A tyrosine on a strand of the bacterial AMMECR1 domain-containing protein lay within the binding site, with helical residues and loops around it. The binder was a 66-residue minibinder. All structures and changes in binding described here were predicted by a computational model, and none was measured.

Target sequence: MNDIPAGARETLIDMARGAIERQFGMTVHHREQATGELAKWLARPGASFVTLTLDGRLRGCIGTLEAYRPLGQDVRDNAVLAAFHDRRFTPLRVAEYPGLHVEVSVLSAPEPMEVTSEADAIRQLRPGVDGVVLTEGSHRATYLPQVWDQLPDPHEFLSTLREKAGLAPDRWGPDTRLARYAVTAFEDTR

Starting binder sequence: MNETQKFLSSLSDEQREKLLTFVSASGLSVDKEGRFVNAFSGDDDVDENYDQYFKFMKRIFKKILR

Predicted starting complex, target first:
């Protein structure tokens, strides 16, 4: 995503934090102050993940794969979901908030891959870069790009992605579709 | 305790944390009761997908954690 407007990092983080702070009933000390190109960018449909860490450990992470609402709203809603409704964790406590680290990731729209075979798909995939969506009929699964850190081999990456989708690990048929997307992460600098 | 809870309880704390971190990066999560929840909005765990996700999680363990 090479056209990210100036001020995106600060604004996305402020939006995520503001949404969490409003749930605590806090006086919000920062504002969403988007104007011009940044305001337009936030108003476009967009997909995001909000990742919360505390003491260097995951505390919540919820996101959207397919854009269906303005990016700004998606960020605010995912922040609240990550903080209070991630079923892996109890709701964030106000006492934890001062130590919270916030990361907002913006996902590009998945683009269909033009592939003639599994071997061709493997040649086109970029380990460490591509997020991948696999679909075949009613079967669908997605990996974020960070999955490559543990599964750098595209054969294993696709094999396990098929299994996540409920397909045989070696399944490749005429209806197999892949799409790839990019993720840009904006970390809290505070 | 369901099969997922039993499997996860058999792991060391380090193995469990690594496995669940990976599963989260794959867009899937496991709650305290051993139910699978899709991190991408719209889909909660359902009985028809449980065996699929449990099998996936165990294969991930073999591939990255042993």

That tyrosine was Y143. Binder helices 2 and 3 lay against it and the nearby target helices, two binder strands met target R87 and R88, and a binder loop ran alongside target G63 to L65. Each variant was made from, and compared with, the baseline, meaning the best design up to that point.

## I60→Q

I60→Q, in binder helix 3, was predicted to impair binding severely. The isoleucine had rested against target T160, and with glutamine the binder could not be placed reliably. A polar amide was probably a poor substitute for a branched hydrocarbon in this contact.

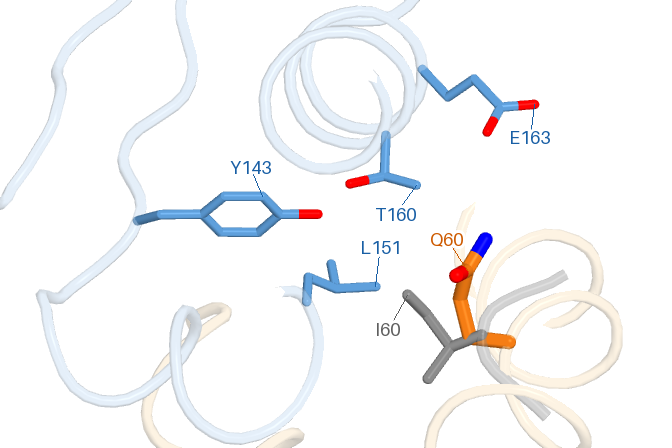
I60→Q, with the old side chain in gray, the new one in orange, and target Y143, L151, T160 and E163 in blue. Throughout, dashed lines are the polar contacts of just the one model drawn; the discussion ignores those that don't recur across predictions.

## F22→W

In binder helix 2, F22→W was computed to be unfavorable. Tryptophan kept the phenylalanine's contacts with target V147, Q150 and L151 and added Y143, but the backbone hydrogen bond between binder A25 and target L144 disappeared. The larger ring may have nudged the helix out of position for that bond.

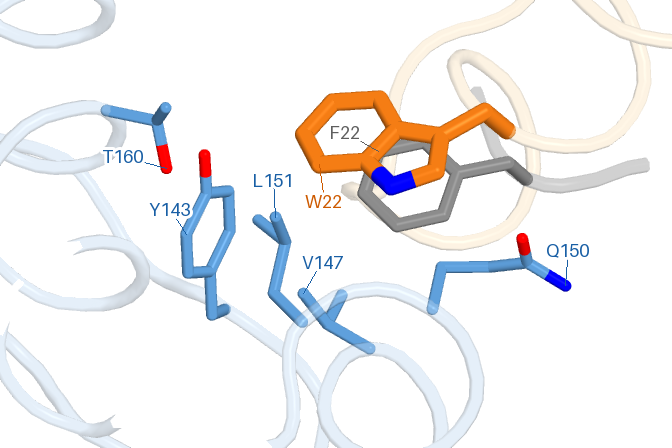
F22→W among target Y143, V147, Q150, L151 and T160.

## D51→S

The helix 3 mutation D51→S was predicted to impair binding. The aspartate had made no consistent contact with the target, yet the serine variant had no dependable binding arrangement. The contacts did not explain this result.

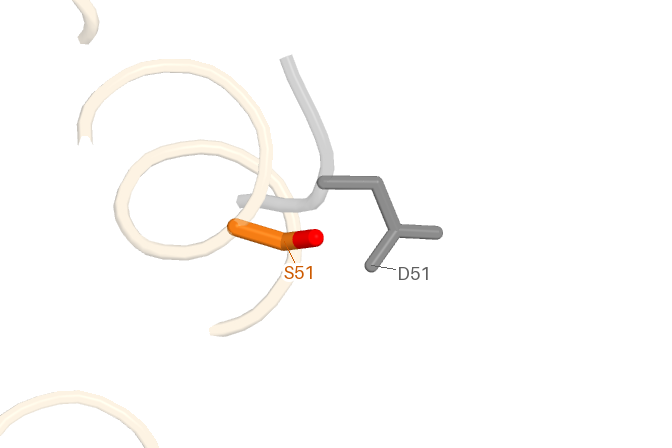
D51→S overlaid on the earlier design's pose, with no target residue near enough to draw.

## F56→D

F56→D, also in helix 3, was computed to be unfavorable. The phenylalanine had lain against target Y143, T160 and K164, whereas aspartate left the binder's placement uncertain. Losing the ring's packing was a likely cause, and a negative charge near target E163 may have added to the cost.

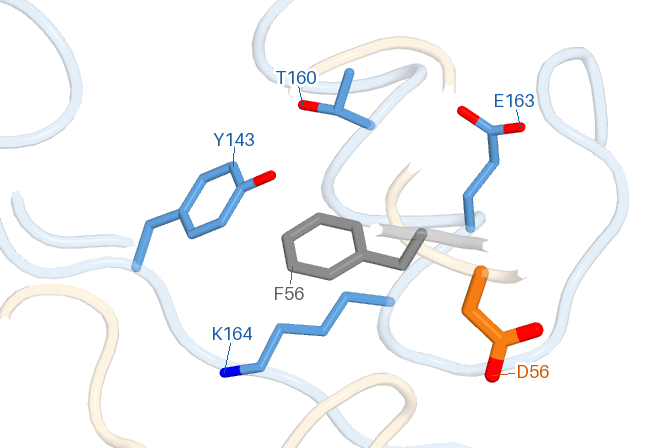
F56→D overlaid on the earlier design's pose, beside target Y143, T160, E163 and K164.

## S26→Q

Binding was predicted to be greatly impaired by S26→Q in helix 2. The serine had fitted against target Y143 and K164, with a backbone hydrogen bond to K164. No reliable complex emerged with glutamine, which suggested too little room for a longer side chain.

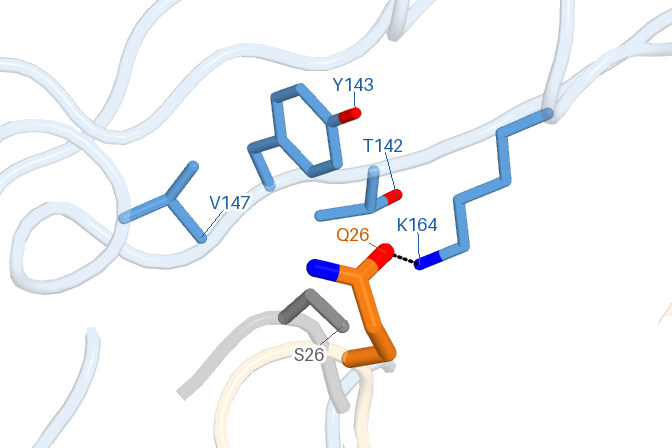
S26→Q next to target T142, Y143, V147 and K164.

## A25→Y

A25→Y, one position earlier in helix 2, was computed to be neutral and was not kept. Tyrosine preserved the backbone hydrogen bond to target L144 and the contact with Q146, and it also leaned on L144. The position appeared to have room for a ring but to gain little from one.

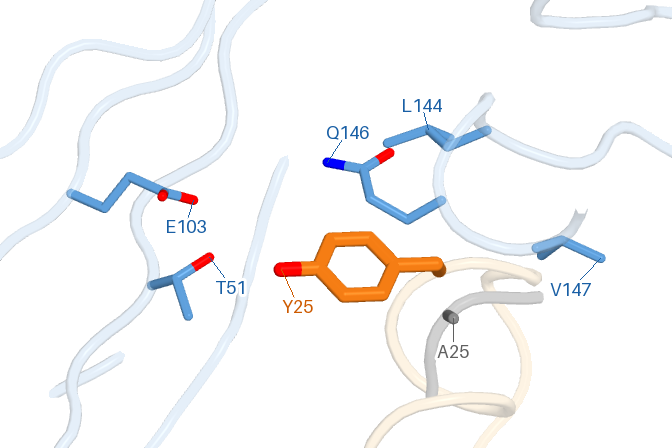
A25→Y with target residues including L144, Q146 and V147.

## F56→A

F56→A was predicted to impair binding. It removed the helix 3 ring that had touched target Y143, T160 and K164, and the binder no longer had a well-defined position. Since alanine brought no charge, lost packing was the simplest explanation for both this variant and the aspartate one.

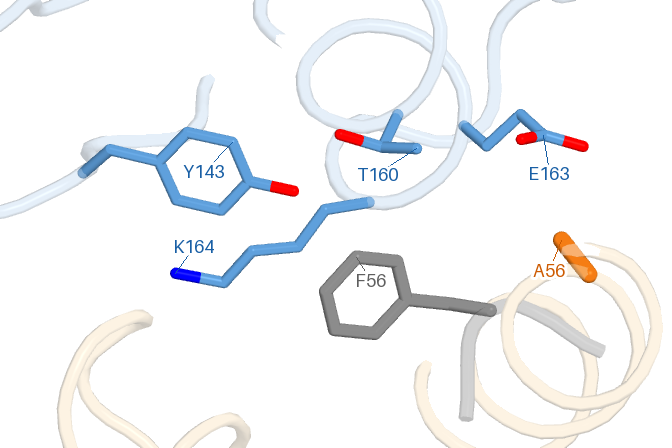
F56→A superimposed on the earlier design's pose, with target Y143, T160, E163 and K164.

## K32→E

The loop mutation K32→E left predicted binding about the same, and the baseline stood. Lysine had only grazed target R87 and T90, while glutamate settled against R87. Binder F22 gained contact with target Y143, and binder F56 with target E163. However, binder D31 lost its packing and salt bridge with R87, and binder S29 left target R88, so gains and losses may have cancelled.

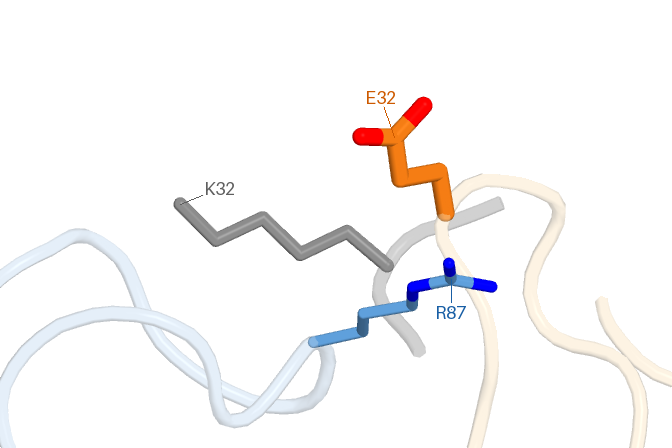
K32→E near target R87, with the old binder overlaid on the new pose.

## D31→L

In binder strand 1, D31→L was computed to be neutral and was not carried forward. The pose shifted, and leucine met target R140 in place of the aspartate's salt bridge with R87. Binder S29 and V37 lost their contacts with target R88 and R87, respectively.

In possible compensation, binder R35 moved away from the like charge of R87, and binder T4 touched R88. Hydrogen bonds also formed from binder N2 to the R87 backbone and from the backbone of binder K18 to target Q150.

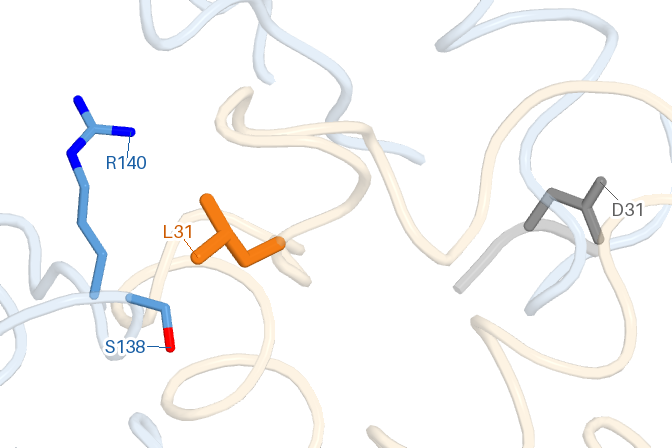
D31→L near target S138 and R140, with the old binder overlaid on the new pose.

## F22→N

F22→N was computed to be strongly unfavorable. Without the helix 2 phenylalanine against target V147, Q150 and L151, the model found no convincing placement. A small polar side chain presumably could not cover this largely nonpolar patch, a greater penalty than that of the bulkier tryptophan.

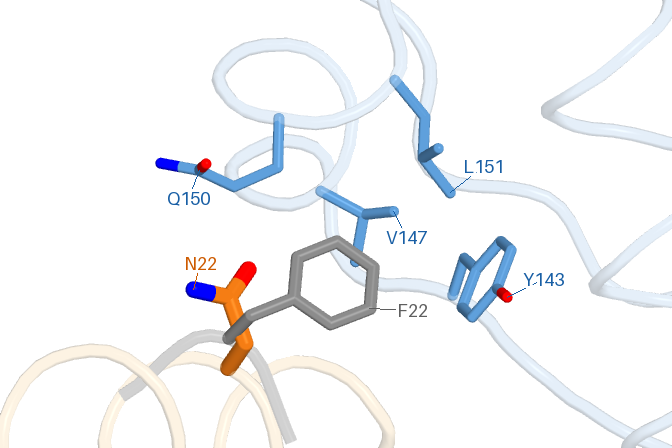
F22→N facing target Y143, V147, Q150 and L151.

## Q52→L

Predicted binding was essentially unchanged by Q52→L in helix 3, so the starting design remained the baseline. Leucine stayed against target G166 but could not make the glutamine's hydrogen bond to the backbone of target K164. Binder F56 gained a contact with target E163. The lost bond seemed either minor or offset by packing.

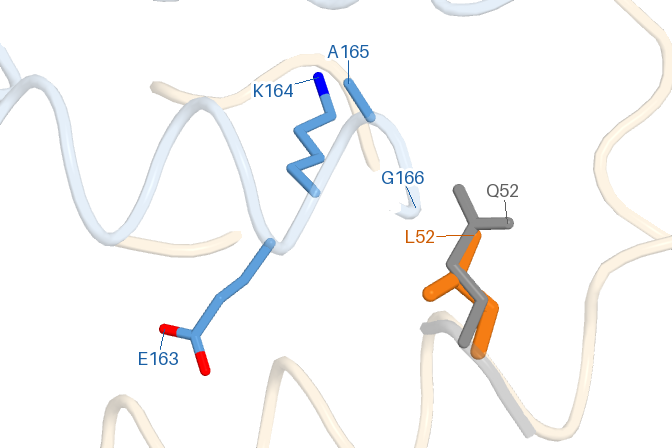
Q52→L alongside target E163, K164, A165 and G166.

## F56→W

F56→W was predicted to improve binding greatly, and this variant became the baseline. Phenylalanine had offered only packing, against target Y143, T160 and K164. Tryptophan lay against Y143, E163 and K164 and made hydrogen bonds to Y143 and the T160 backbone. Its broader ring and indole NH probably suited a site that combined nonpolar surface with hydrogen-bond acceptors, outweighing a lost contact between binder I64 and target Q150.

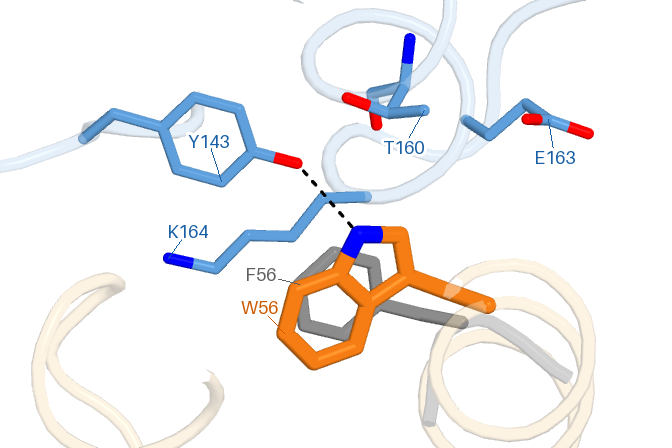
F56→W among target Y143, T160, E163 and K164.

## G27→Y

Added to the W56 baseline, the loop mutation G27→Y was computed to be unfavorable. Glycine had scarcely reached target K164, whereas tyrosine contacted target L65, T142 and L144, and binder I64 regained target Q150. These added contacts did not explain the outcome. The loop may have needed a backbone shape that glycine adopts more easily.

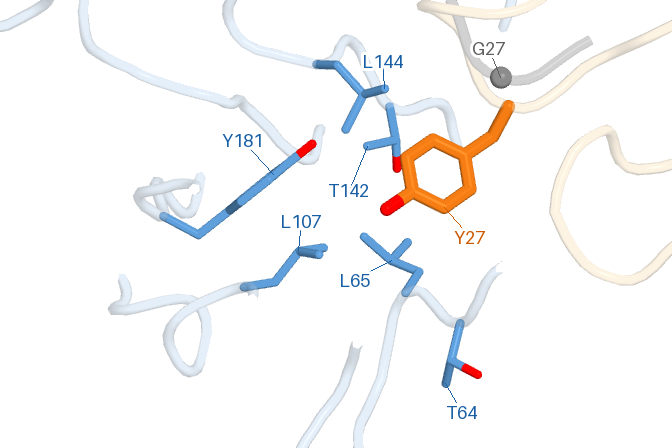
G27→Y with target residues including T64, L65, T142 and L144.

## R59→T

R59→T, in helix 3, had little effect on predicted binding and was not retained. Threonine still touched target E163, but the arginine's salt bridge to it was gone. A backbone hydrogen bond that the baseline made between binder A39 and target G63 was also lost. The salt bridge appeared dispensable, as ion pairs exposed to water often are.

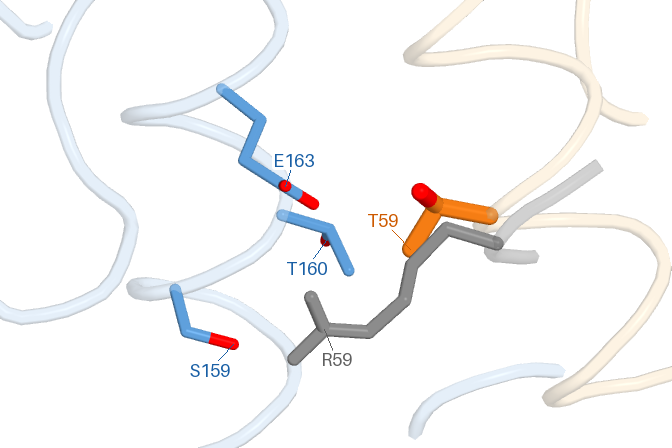
R59→T beside target S159, T160 and E163.

## S26→L

The helix 2 mutation S26→L was computed to be highly unfavorable. Serine's fit against target Y143 and K164 gave way to a complex that could not be modelled with confidence. Nonpolar leucine fared much as polar glutamine had, pointing to size as the likely problem.

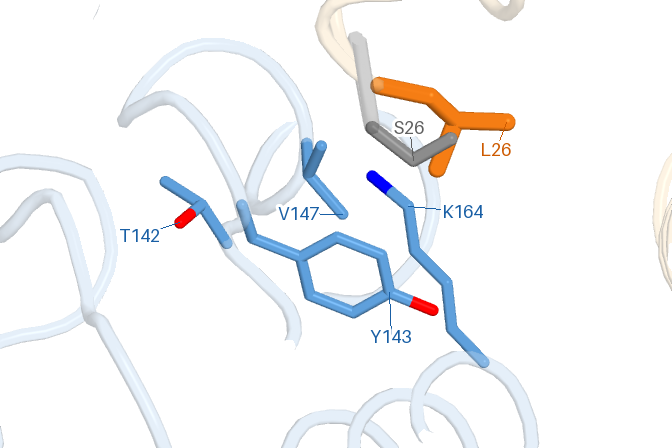
S26→L next to target T142, Y143, V147 and K164.

## A39→L

A39→L, in a binder loop, was predicted to improve binding and was kept. Leucine made the same backbone hydrogen bond with target G63 as alanine had. The new contacts arose elsewhere: binder K18 and I64 met target Q150, and binder A25 met target V147. The residue's own contacts did not explain the gain, though a subtle reseating of the binder might have contributed.

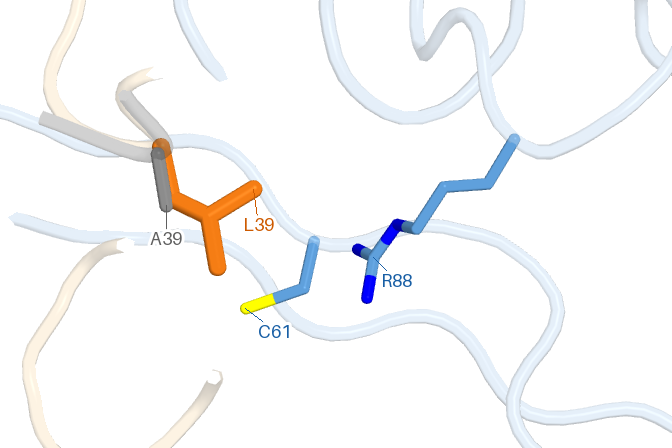
A39→L near target C61 and R88.

## The final design and what the predictions favored

The best design overall was F56→W/A39→L. It was predicted to bind far better than the starting design, and its interface was modelled with confidence.

Final binder sequence: MNETQKFLSSLSDEQREKLLTFVSASGLSVDKEGRFVNLFSGDDDVDENYDQYFKWMKRIFKKILR

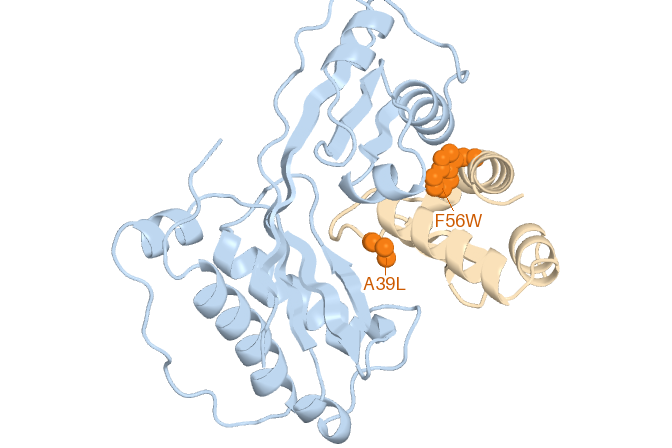
The final complex, with the target in pale blue, the binder in pale orange and the side chains of F56→W/A39→L as orange spheres.

The predictions favored a close fit around target Y143 and the neighboring helices. At binder position 56 they preferred tryptophan, a large ring able to donate a hydrogen bond. Position 22 did best with phenylalanine against target V147, Q150 and L151, position 60 with nonpolar isoleucine against target T160, and position 26 with a small serine against target Y143 and K164. Glycine was preferred to tyrosine at 27, and leucine to alanine at 39. Backbone hydrogen bonds from binder A25 to target L144, and from binder L39 and S41 to target G63, accompanied this packing.

Binder positions 25, 31, 32, 52 and 59 each tolerated the one substitution tried, even where a salt bridge or hydrogen bond was lost. The predictions argued against bulk at 26 or 27, a larger ring or small polar residue at 22, removing the ring at 56, glutamine at 60 and, for reasons the contacts did not reveal, serine in place of D51.